# Design review: a helical minibinder for calmodulin

The target is calmodulin from Spirotrichea, possibly only part of the protein: MARKNLTTYLFVDIDLQRAEVREIFELFDKNSSGRVSVSELGTIVRALGLNPTEAEVIEMIKKVDLQGIGSFGLKQLEDLVKEKEKENNPNAFKELVDALRVFDSDKDGLLSAEEFKHAMMTMGEKMQEYEIDEIVNDSDLVQNKQIKIETFAQLIMNRV

The starting binder is a 67-residue, two-helix design: SVEEDEAEIEENLRLIVVKSELHHRARERLRRTGSRRARLEALKHHLQVILYRVRAAEARERRRRRQ

Backbone model:
Amino acid sequence: MARKNLTTYLFVDIDLQRAEVREIFELFDKNSSGRVSVSELGTIVRALGLNPTEAEVIEMIKKVDLQGIGSFGLKQLEDLVKEKEKENNPNAFKELVDALRVFDSDKDGLLSAEEFKHAMMTMGEKMQEYEIDEIVNDSDLVQNKQIKIETFAQLIMNRV
Amino acid sequence: SVEEDEAEIEENLRLIVVKSELHHRARERLRRTGSRRARLEALKHHLQVILYRVRAAEARERRRRRQ
């Protein structure tokens, strides 16, 4: 995987993080009030790929809700996520690798493109073949009908 | 402990709800645009749902063995 240099990967990843932060905040802010209860913070940050302990969640709540109102806004969440990114959070990449390893029965770091396609079409909210075919037919990603898990995770995390 | 296993089950179930919605939205963007970015987003969220289902199932099994 050599389509983009390191700087391009880092830039794309940062922009994705901001968009995902906003999207998740909006899911929890169902009344569009601009505020979300601090009780939701642990779930929100875990959905964003962090893995805080319960003690760390308590400290995060203090940071986003300095006045003890019981709620926080998007700006506070964005600032918190930026702070945690500076602490180098490898957990999100590891989680994606772990998810792909569900399909690596040989434990050789490769997954079958056909098995992956089948799983995406049959599990959860089922994807249609046209939604997947571009990826499983991509000759830069798929070699000998197999996909290198770490290469795929890097592609997905960088969204390029 | 059983309480830790129950908390892990509950958290993974909440994460499944969040990521299932993001997956659905990414699929709708993919249908509208055909973009590779939307396609990768849909795949990412779907994989995350699968991971959280596996983690919830593992926690349920640990709870069962402890009871």
């Amino acid at each position: 995987m050599a389509r983009k240099n390191l700087t391009t990967y880092l830039f794309v990843d940062i922009d994705l993080q901001r968009a995902e932060v906003r999207e998740i905040f909006e899911l929890f802010d169902k009344n569009s009030s601009g505020r979300v209860s601090v009780s939701e913070l642990g779930t929100i940050v875990r959905a964003l790929g962090l893995n805080p302990t319960e003690a760390e969640v308590i400290e995060m709540i203090k940071k986003v809700d300095l006045q003890g109102i019981g709620s926080f806004g998007l700006k506070q969440l964005e600032d918190l996520v930026k702070e945690k990114e500076k602490e180098n959070n490898p957990n999100a990449f590891k989680e994606l690798v772990d998810a792909l390893r569900v399909f690596d029965s040989d434990k050789d770091g490769l997954l079958s493109a056909e098995e992956f396609k089948h799983a995406m079409m049959t599990m959860g909210e089922k994807m249609q073949e046209y939604e997947i075919d571009e990826i499983v037919n991509d000759s830069d990603l798929v070699q000998n009908k197999q996909i290198k898990i770490e290469t795929f995770a890097q592609l997905i995390m960088n969204r390029v | 402990s059983v309480e830790e296993d129950e908390a892990e089950i509950e958290e993974n179930l909440r994460l499944i709800v969040v990521k299932s919605e993001l997956h659905h939205r990414a699929r709708e963007r993919l249908r509208r645009t055909g973009s590779r970015r939307a396609r990768l987003e849909a795949l990412k969220h779907h994989l995350q749902v699968i991971l959280y289902r596996v983690r919830a199932a593992e926690a349920r099994e640990r709870r069962r063995r402890r009871q």

In the starting model, binder helix 2 lies along a hydrophobic surface in the target's C-terminal half that includes L96, L100, F103, F116, M120, M127 and I135. Around it sit the target's acidic E95, E125, E131 and E134 and its basic R159. Binder helix 1 reaches the target's E125–M127 loop and N-terminal residues such as E23, L27 and R46.

Every structure and outcome here is a computed prediction, not a laboratory measurement. Each design is made from and compared with the current lead, initially the starting binder.

## 1. L40R

Binder L40, in helix 2, rests against the target's I135, L155 and R159. Arginine here is predicted to weaken binding and is not kept. R40 touches only L155, and the binder's salt bridges to target D138 and R159 disappear. A positive charge probably suits neither the hydrophobic patch nor the neighboring arginine.

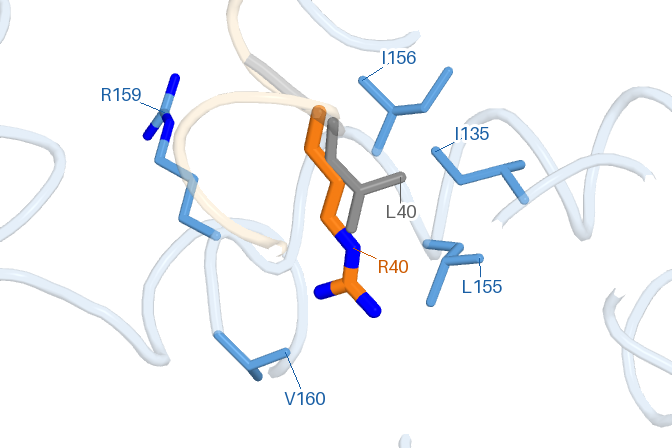
L40R beside target I135, L155 and R159, with the old side chain gray, the new one orange and target residues blue. These views use one predicted model apiece and draw its polar contacts as dashes; some don't hold up in repeat predictions, and the text doesn't count them.

## 2. L51M

Binder L51 lies against target E95, D98 and A99. The substitution is predicted to be deleterious, so leucine stays. M51 loses D98, and neighboring binder Y52 loses its hydrogen bond to target E95. Branched leucine may fit this surface better than flexible methionine.

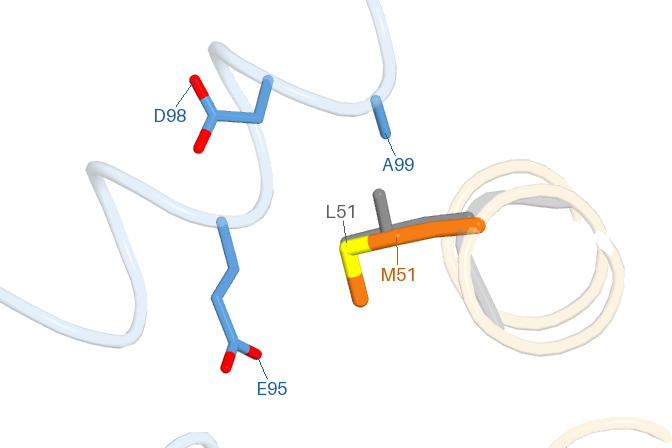
L51M with target E95, D98 and A99.

## 3. V54I

Binder V54 only grazes target V102. Isoleucine is predicted to be neutral, and the current lead stands. I54 does pack against V102, but binder H23 and E41 lose polar contacts, which may offset the gain.

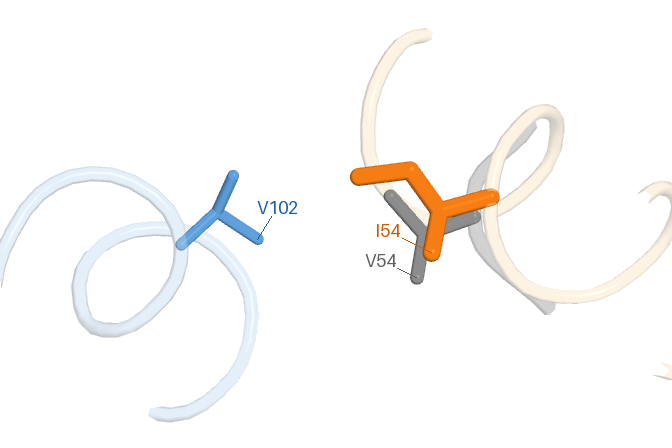
V54I with target V102.

## 4. L22D

In helix 1, binder L22 contacts target E23, I24 and L27. Aspartate is predicted to destabilize the complex and is dropped. D22 finds no stable partner, and binder E11 loses its packing against target T43 and R46. A short acid is plausibly a poor match for two hydrophobic residues and a glutamate.

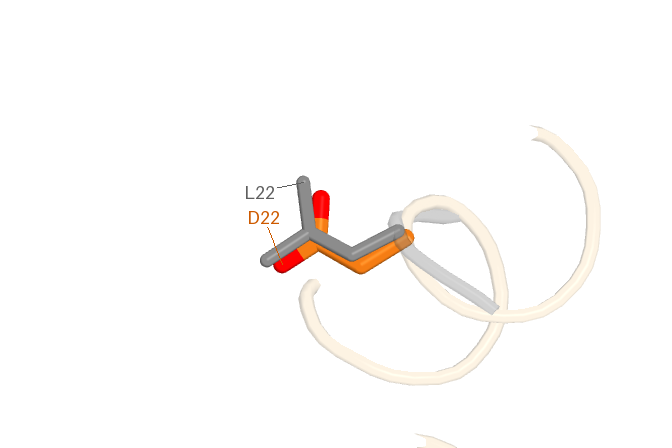
L22D, with the old binder laid onto the new pose and no target residue near enough to draw.

## 5. E41D and L47M

Binder E41 forms a salt bridge with target R159, while L47 sits against target L96, L100 and F116. Together the substitutions are predicted to be harmless, but neither is adopted. D41 no longer holds R159, and M47 exchanges target L96 for M120. This suggests that the bridge is dispensable and that position 47 accepts another flexible hydrophobic residue.

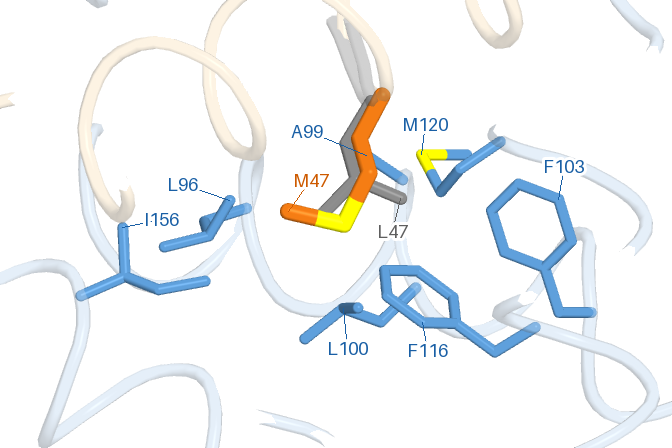
L47M among target L96, L100, F116 and M120.

## 6. R27H and R39K

Binder R27 forms salt bridges with target E125 and E131, hydrogen-bonds to the K126 backbone and lies against M127. Binder R39 pairs with target E134 and hydrogen-bonds to the Y130 and E131 backbone. The pair of substitutions is predicted to diminish binding and is set aside. H27 merely brushes the loop, while K39 keeps its salt bridge but loses the backbone bonds. Either loss could be responsible.

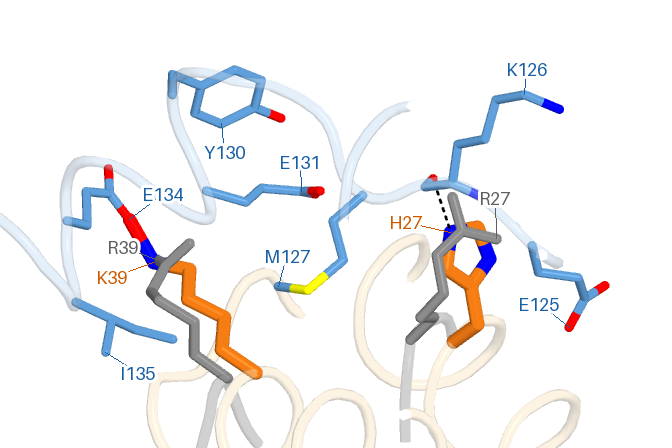
R27H and R39K with target E125, M127, Y130, E131 and E134.

## 7. R27P

Binder R27, which spans target E125, K126, M127 and E131, now changes alone. Proline is predicted to be harmful, so arginine remains. P27 makes no lasting target contact, and nearby binder H23 and L30 lose packing too. Proline lacks a backbone NH and probably distorts helix 1, so this says little about the need for a charge.

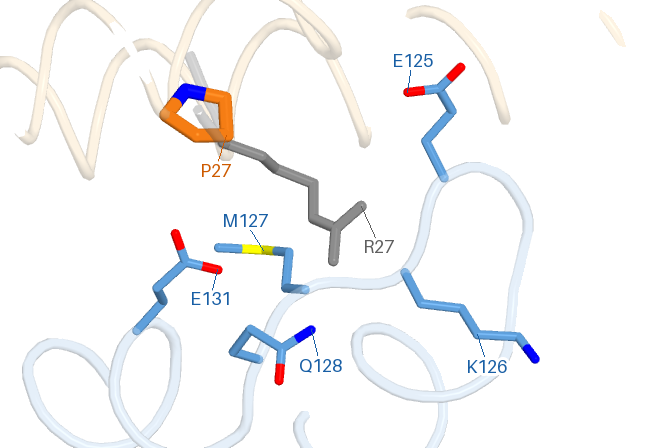
R27P beside target E125, K126, M127 and E131.

## 8. Y52R

Binder Y52 hydrogen-bonds to target E95. Arginine is predicted to weaken binding severely and is rejected. The model cannot place this binder with confidence, leaving no contacts to explain the result. A nearby glutamate is apparently not enough to make a positive charge welcome.

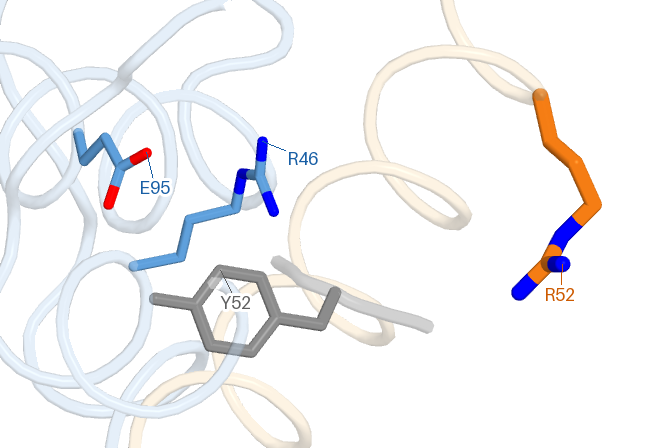
Y52R near target R46 and E95, with the variant laid onto the earlier design's pose.

## 9. L43I

Binder L43 sits among target F116, M120, M127 and I135. Isoleucine is predicted to strengthen binding, and this design becomes the current lead. I43 keeps all those partners except M120, while binder L47 gains target F103. Branching closer to the backbone may let helix 2 settle more comfortably, though the contacts alone do not establish this.

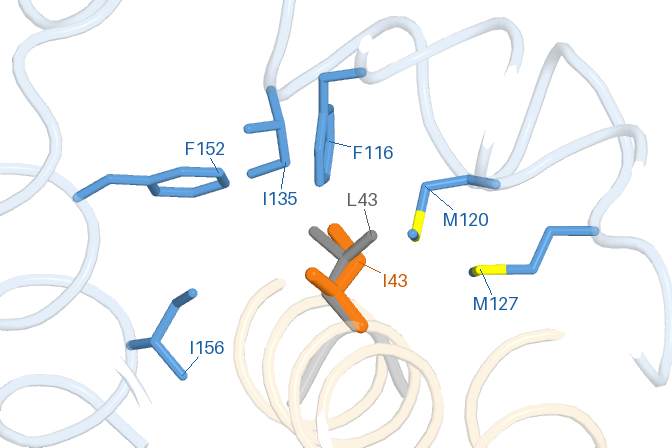
L43I among target F116, M120, M127 and I135.

## 10. R14N and I43F

Binder R14 hydrogen-bonds to target T43, and I43 contacts target F116, M127 and I135. The combination is predicted to be strongly deleterious and is discarded. N14 scarcely reaches T43. F43 adds target M120, I132 and F152, but binder R27 loses target M127 and binder L47 loses target F103. The ring may crowd its neighbors out, although its effect cannot be separated from that of N14.

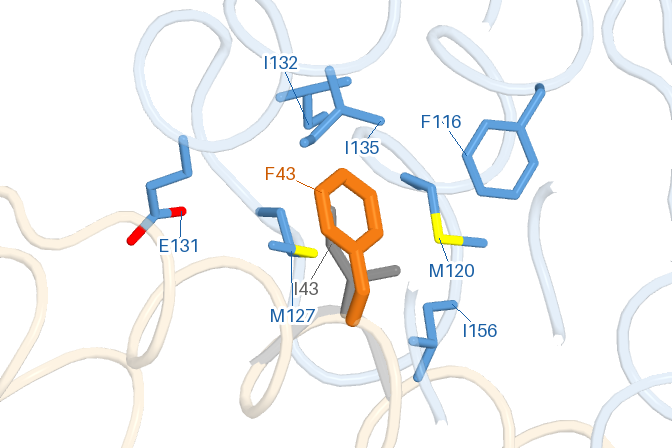
I43F among target F116, M120, M127, I132 and I135.

## 11. L30A and L51Y

Binder L30 leans on target E131, and L51 on target E95, D98 and A99. These substitutions are predicted to destabilize the complex, and neither is kept. A30 loses its contact, Y51 loses E95, and binder R39 loses its bonds to the target's Y130 and E131 backbone. Too little side chain at 30 or too much at 51 could account for it.

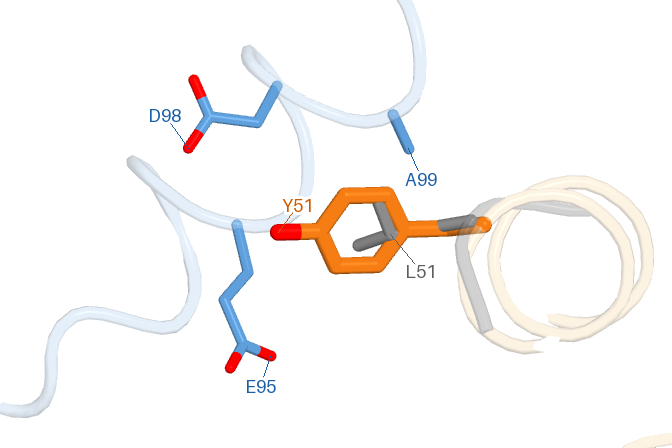
L51Y with target E95, D98 and A99.

## 12. L30Q

Binder L30, lying against target E131, is the only residue changed. Glutamine is predicted to diminish binding, so leucine stays. Q30 still touches E131, but hydrogen bonds from binder H23 and H24 to target E125, and from binder R39 to target Y130, are gone. Leucine may help position these polar contacts, which would also fit the result with alanine.

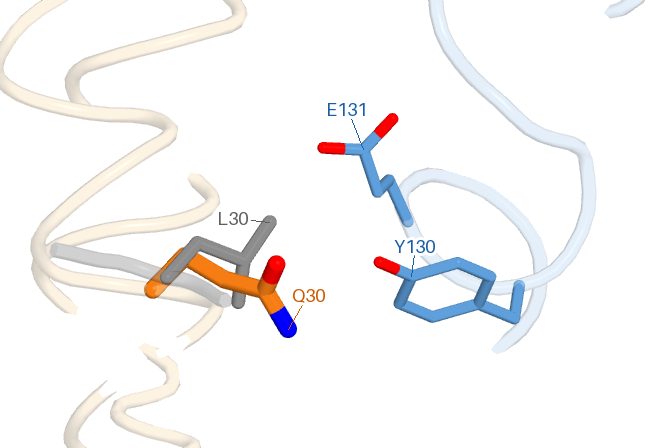
L30Q with target Y130 and E131.

## 13. E11R and R29E

Binder E11 forms a salt bridge with target R46, and binder R29 with target E23. Reversing both charges is predicted to be neutral, leaving the current lead in place. R11 sits near the like-charged R46 but pairs with target E54, while E29 has no steady partner. Binder R14 also picks up target E40, so these N-terminal ion pairs appear replaceable.

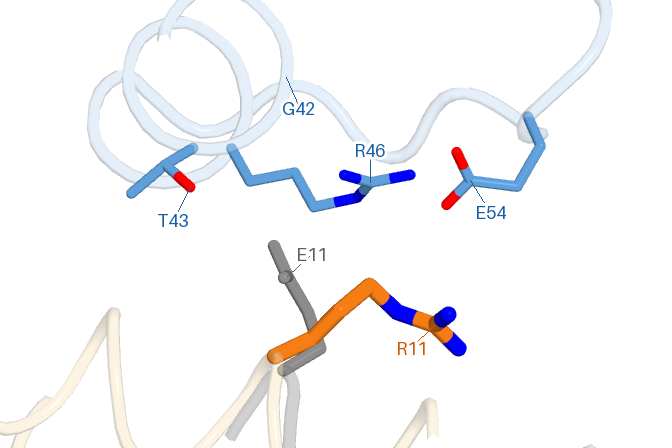
E11R with target T43, R46 and E54.

## 14. V18I and Y52K

Binder V18 touches target F28, and Y52 hydrogen-bonds to target E95. This design is predicted to be very harmful and goes no further. No reliable binding arrangement emerges. Since Y52R alone behaves similarly, lysine is the likelier cause, but V18I is not tested separately.

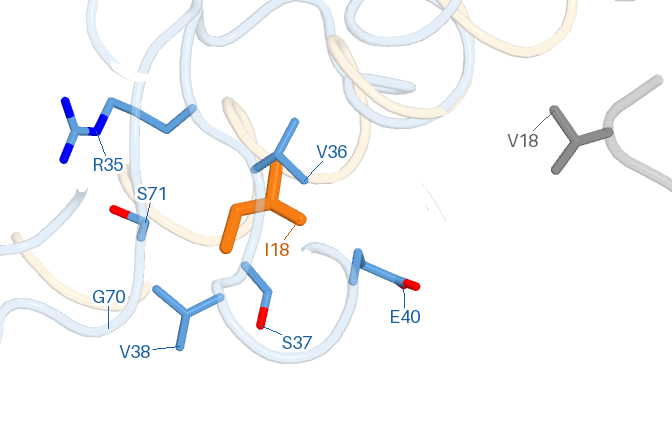
V18I near target R35, V36, S37 and V38, with the variant laid onto the earlier design's pose.

## 15. H46Y and L47F

Binder H46 contacts target M120 and hydrogen-bonds to the M123 backbone. Binder L47 nestles among target L96, L100, F103, F116 and M120. The substitutions are predicted to destabilize the complex greatly and are dropped. Y46 adds contacts with target A119, E125 and M127, but F47 loses L96, binder I43 loses target F116, and binder R27 loses its bridge to target E125. Adjacent large rings may overfill the site.

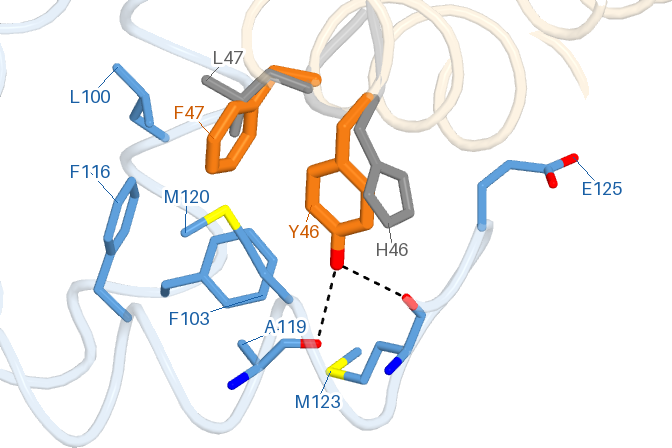
H46Y and L47F with target L100, F103, F116, M120 and M123.

## 16. R36L and L47F

Binder R36 forms salt bridges with target E134 and D138, while L47 occupies the hydrophobic surface around target L100 and F116. The pair is predicted to diminish binding sharply and is not retained. The binder's position becomes too uncertain for contacts to be read. Both designs containing F47 fare poorly, which casts suspicion on the ring, though removing the R36 charge may also contribute.

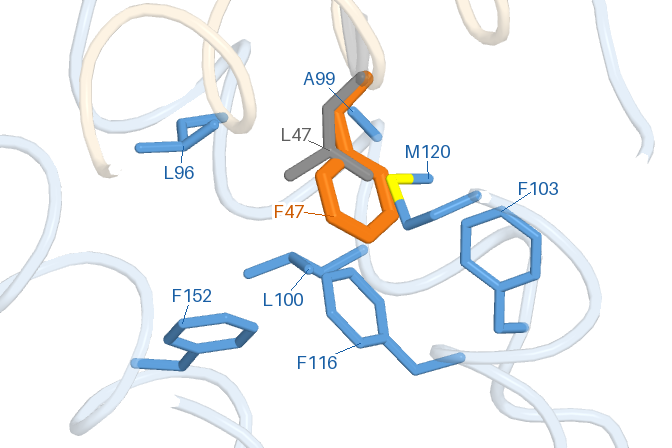
L47F near target L96, L100, F103 and F116, with the variant laid onto the earlier design's pose.

## 17. E21I and R27L

Binder E21 touches target L27, and binder R27 engages target E125, K126, M127 and E131. The substitutions are predicted to be harmless, and the current lead is unchanged. I21 keeps its contact, L27 of the binder packs against target E125 and M127, and binder R31 takes over the bridge to target E131. Position 27 seems able to do without a charge when it still packs and a neighbor compensates.

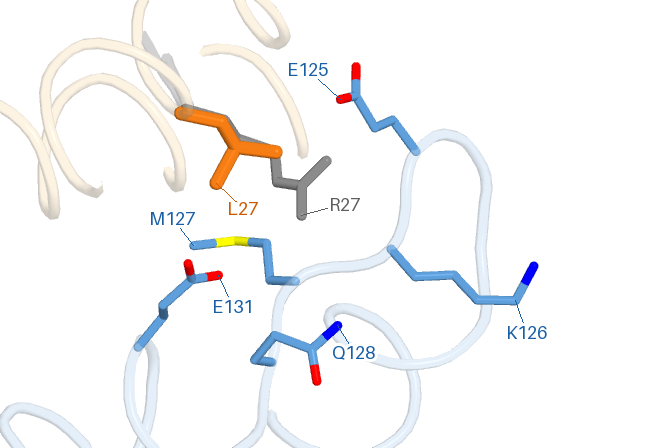
R27L beside target E125, M127 and E131.

## 18. R29H and K44M

Binder R29 pairs with target E23, while K44 pairs with target E20 and touches I156. The combination is predicted to be beneficial and becomes the current lead. H29 has no steady contact, and M44 packs against target I156 and R159. Binder L40 and E41 also regain their contacts with target R159. Removing a positive charge near that arginine is a plausible explanation, but neither substitution is isolated.

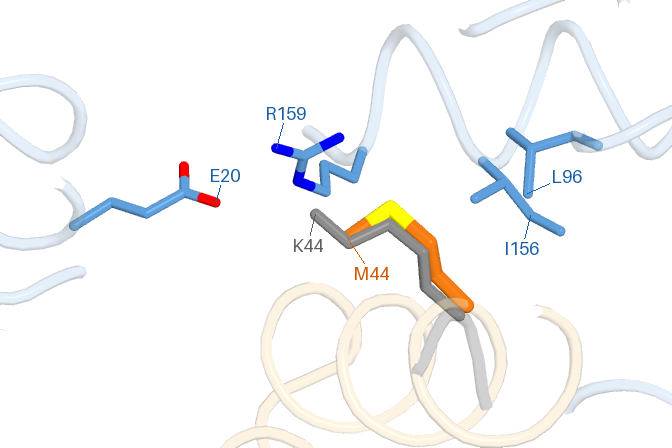
K44M with target E20, L96, I156 and R159.

## 19. L40Y

Binder L40 again rests on target I135, L155 and R159. Tyrosine is predicted to boost binding and is carried forward. Y40 keeps those partners, adds target I156 and hydrogen-bonds to R159. The binder shifts, with helix 1 losing contacts to target T43 and R46 and binder E41 reaching target V160. An uncharged ring with a hydroxyl likely suits this partly hydrophobic, partly basic patch in a way that arginine does not.

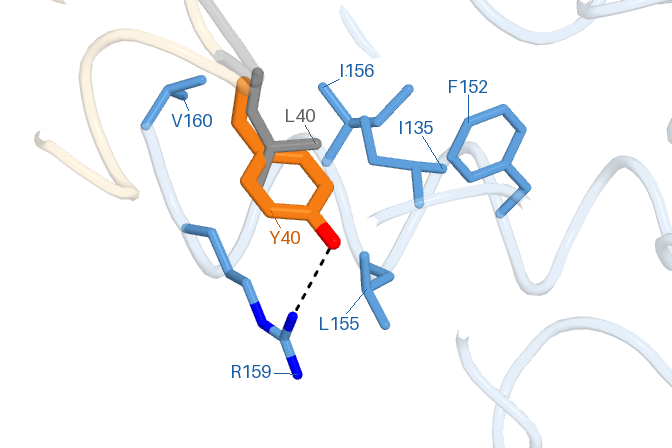
L40Y with target I135, L155, I156 and R159.

## The final design

The best design carries R29H, L40Y, L43I and K44M, and is predicted to bind far more strongly than the starting binder: SVEEDEAEIEENLRLIVVKSELHHRAREHLRRTGSRRARYEAIMHHLQVILYRVRAAEARERRRRRQ

Its interface is modelled with confidence and lies in the target's C-terminal half.

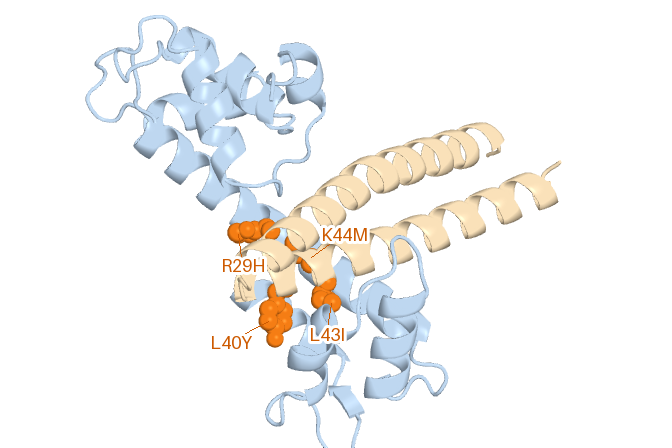
The final complex, with the target pale blue, the binder pale orange and side chains that differ from the start as orange spheres.

## What this target wants

The predictions favor a hydrophobic face on binder helix 2, with side chains matched to the available space. Isoleucine suits position 43, against target F116, M127 and I135. Leucine suits 47, against target L96, L100 and M120, and methionine appears tolerated there. Leucine is also preferred at 51, while I50 covers target F103 and M123. Near target I156 and R159, the predictions favor tyrosine at binder position 40 and, less certainly, methionine at 44.

Around this core, the favored design keeps binder Y52 on target E95, H46 on the backbone of target M120 and M123, and R39 on target Y130, E131 and E134. From helix 1, H23, H24 and R27 hold the target's E125–M127 loop, and L30 rests on target E131. Leucine can stand in at 27, at least alongside E21I. Salt bridges to the target's N-terminal half appear expendable.

The predictions argue against a positive charge at binder position 40 or 52, aspartate at 22, proline at 27, glutamine at 30 and methionine at 51. Larger aromatic residues at 43, 46, 47 and 51 also look risky, although each is tested only alongside another substitution. Added contacts alone are a poor guide, because a bulkier side chain can gain partners while its neighbors lose theirs.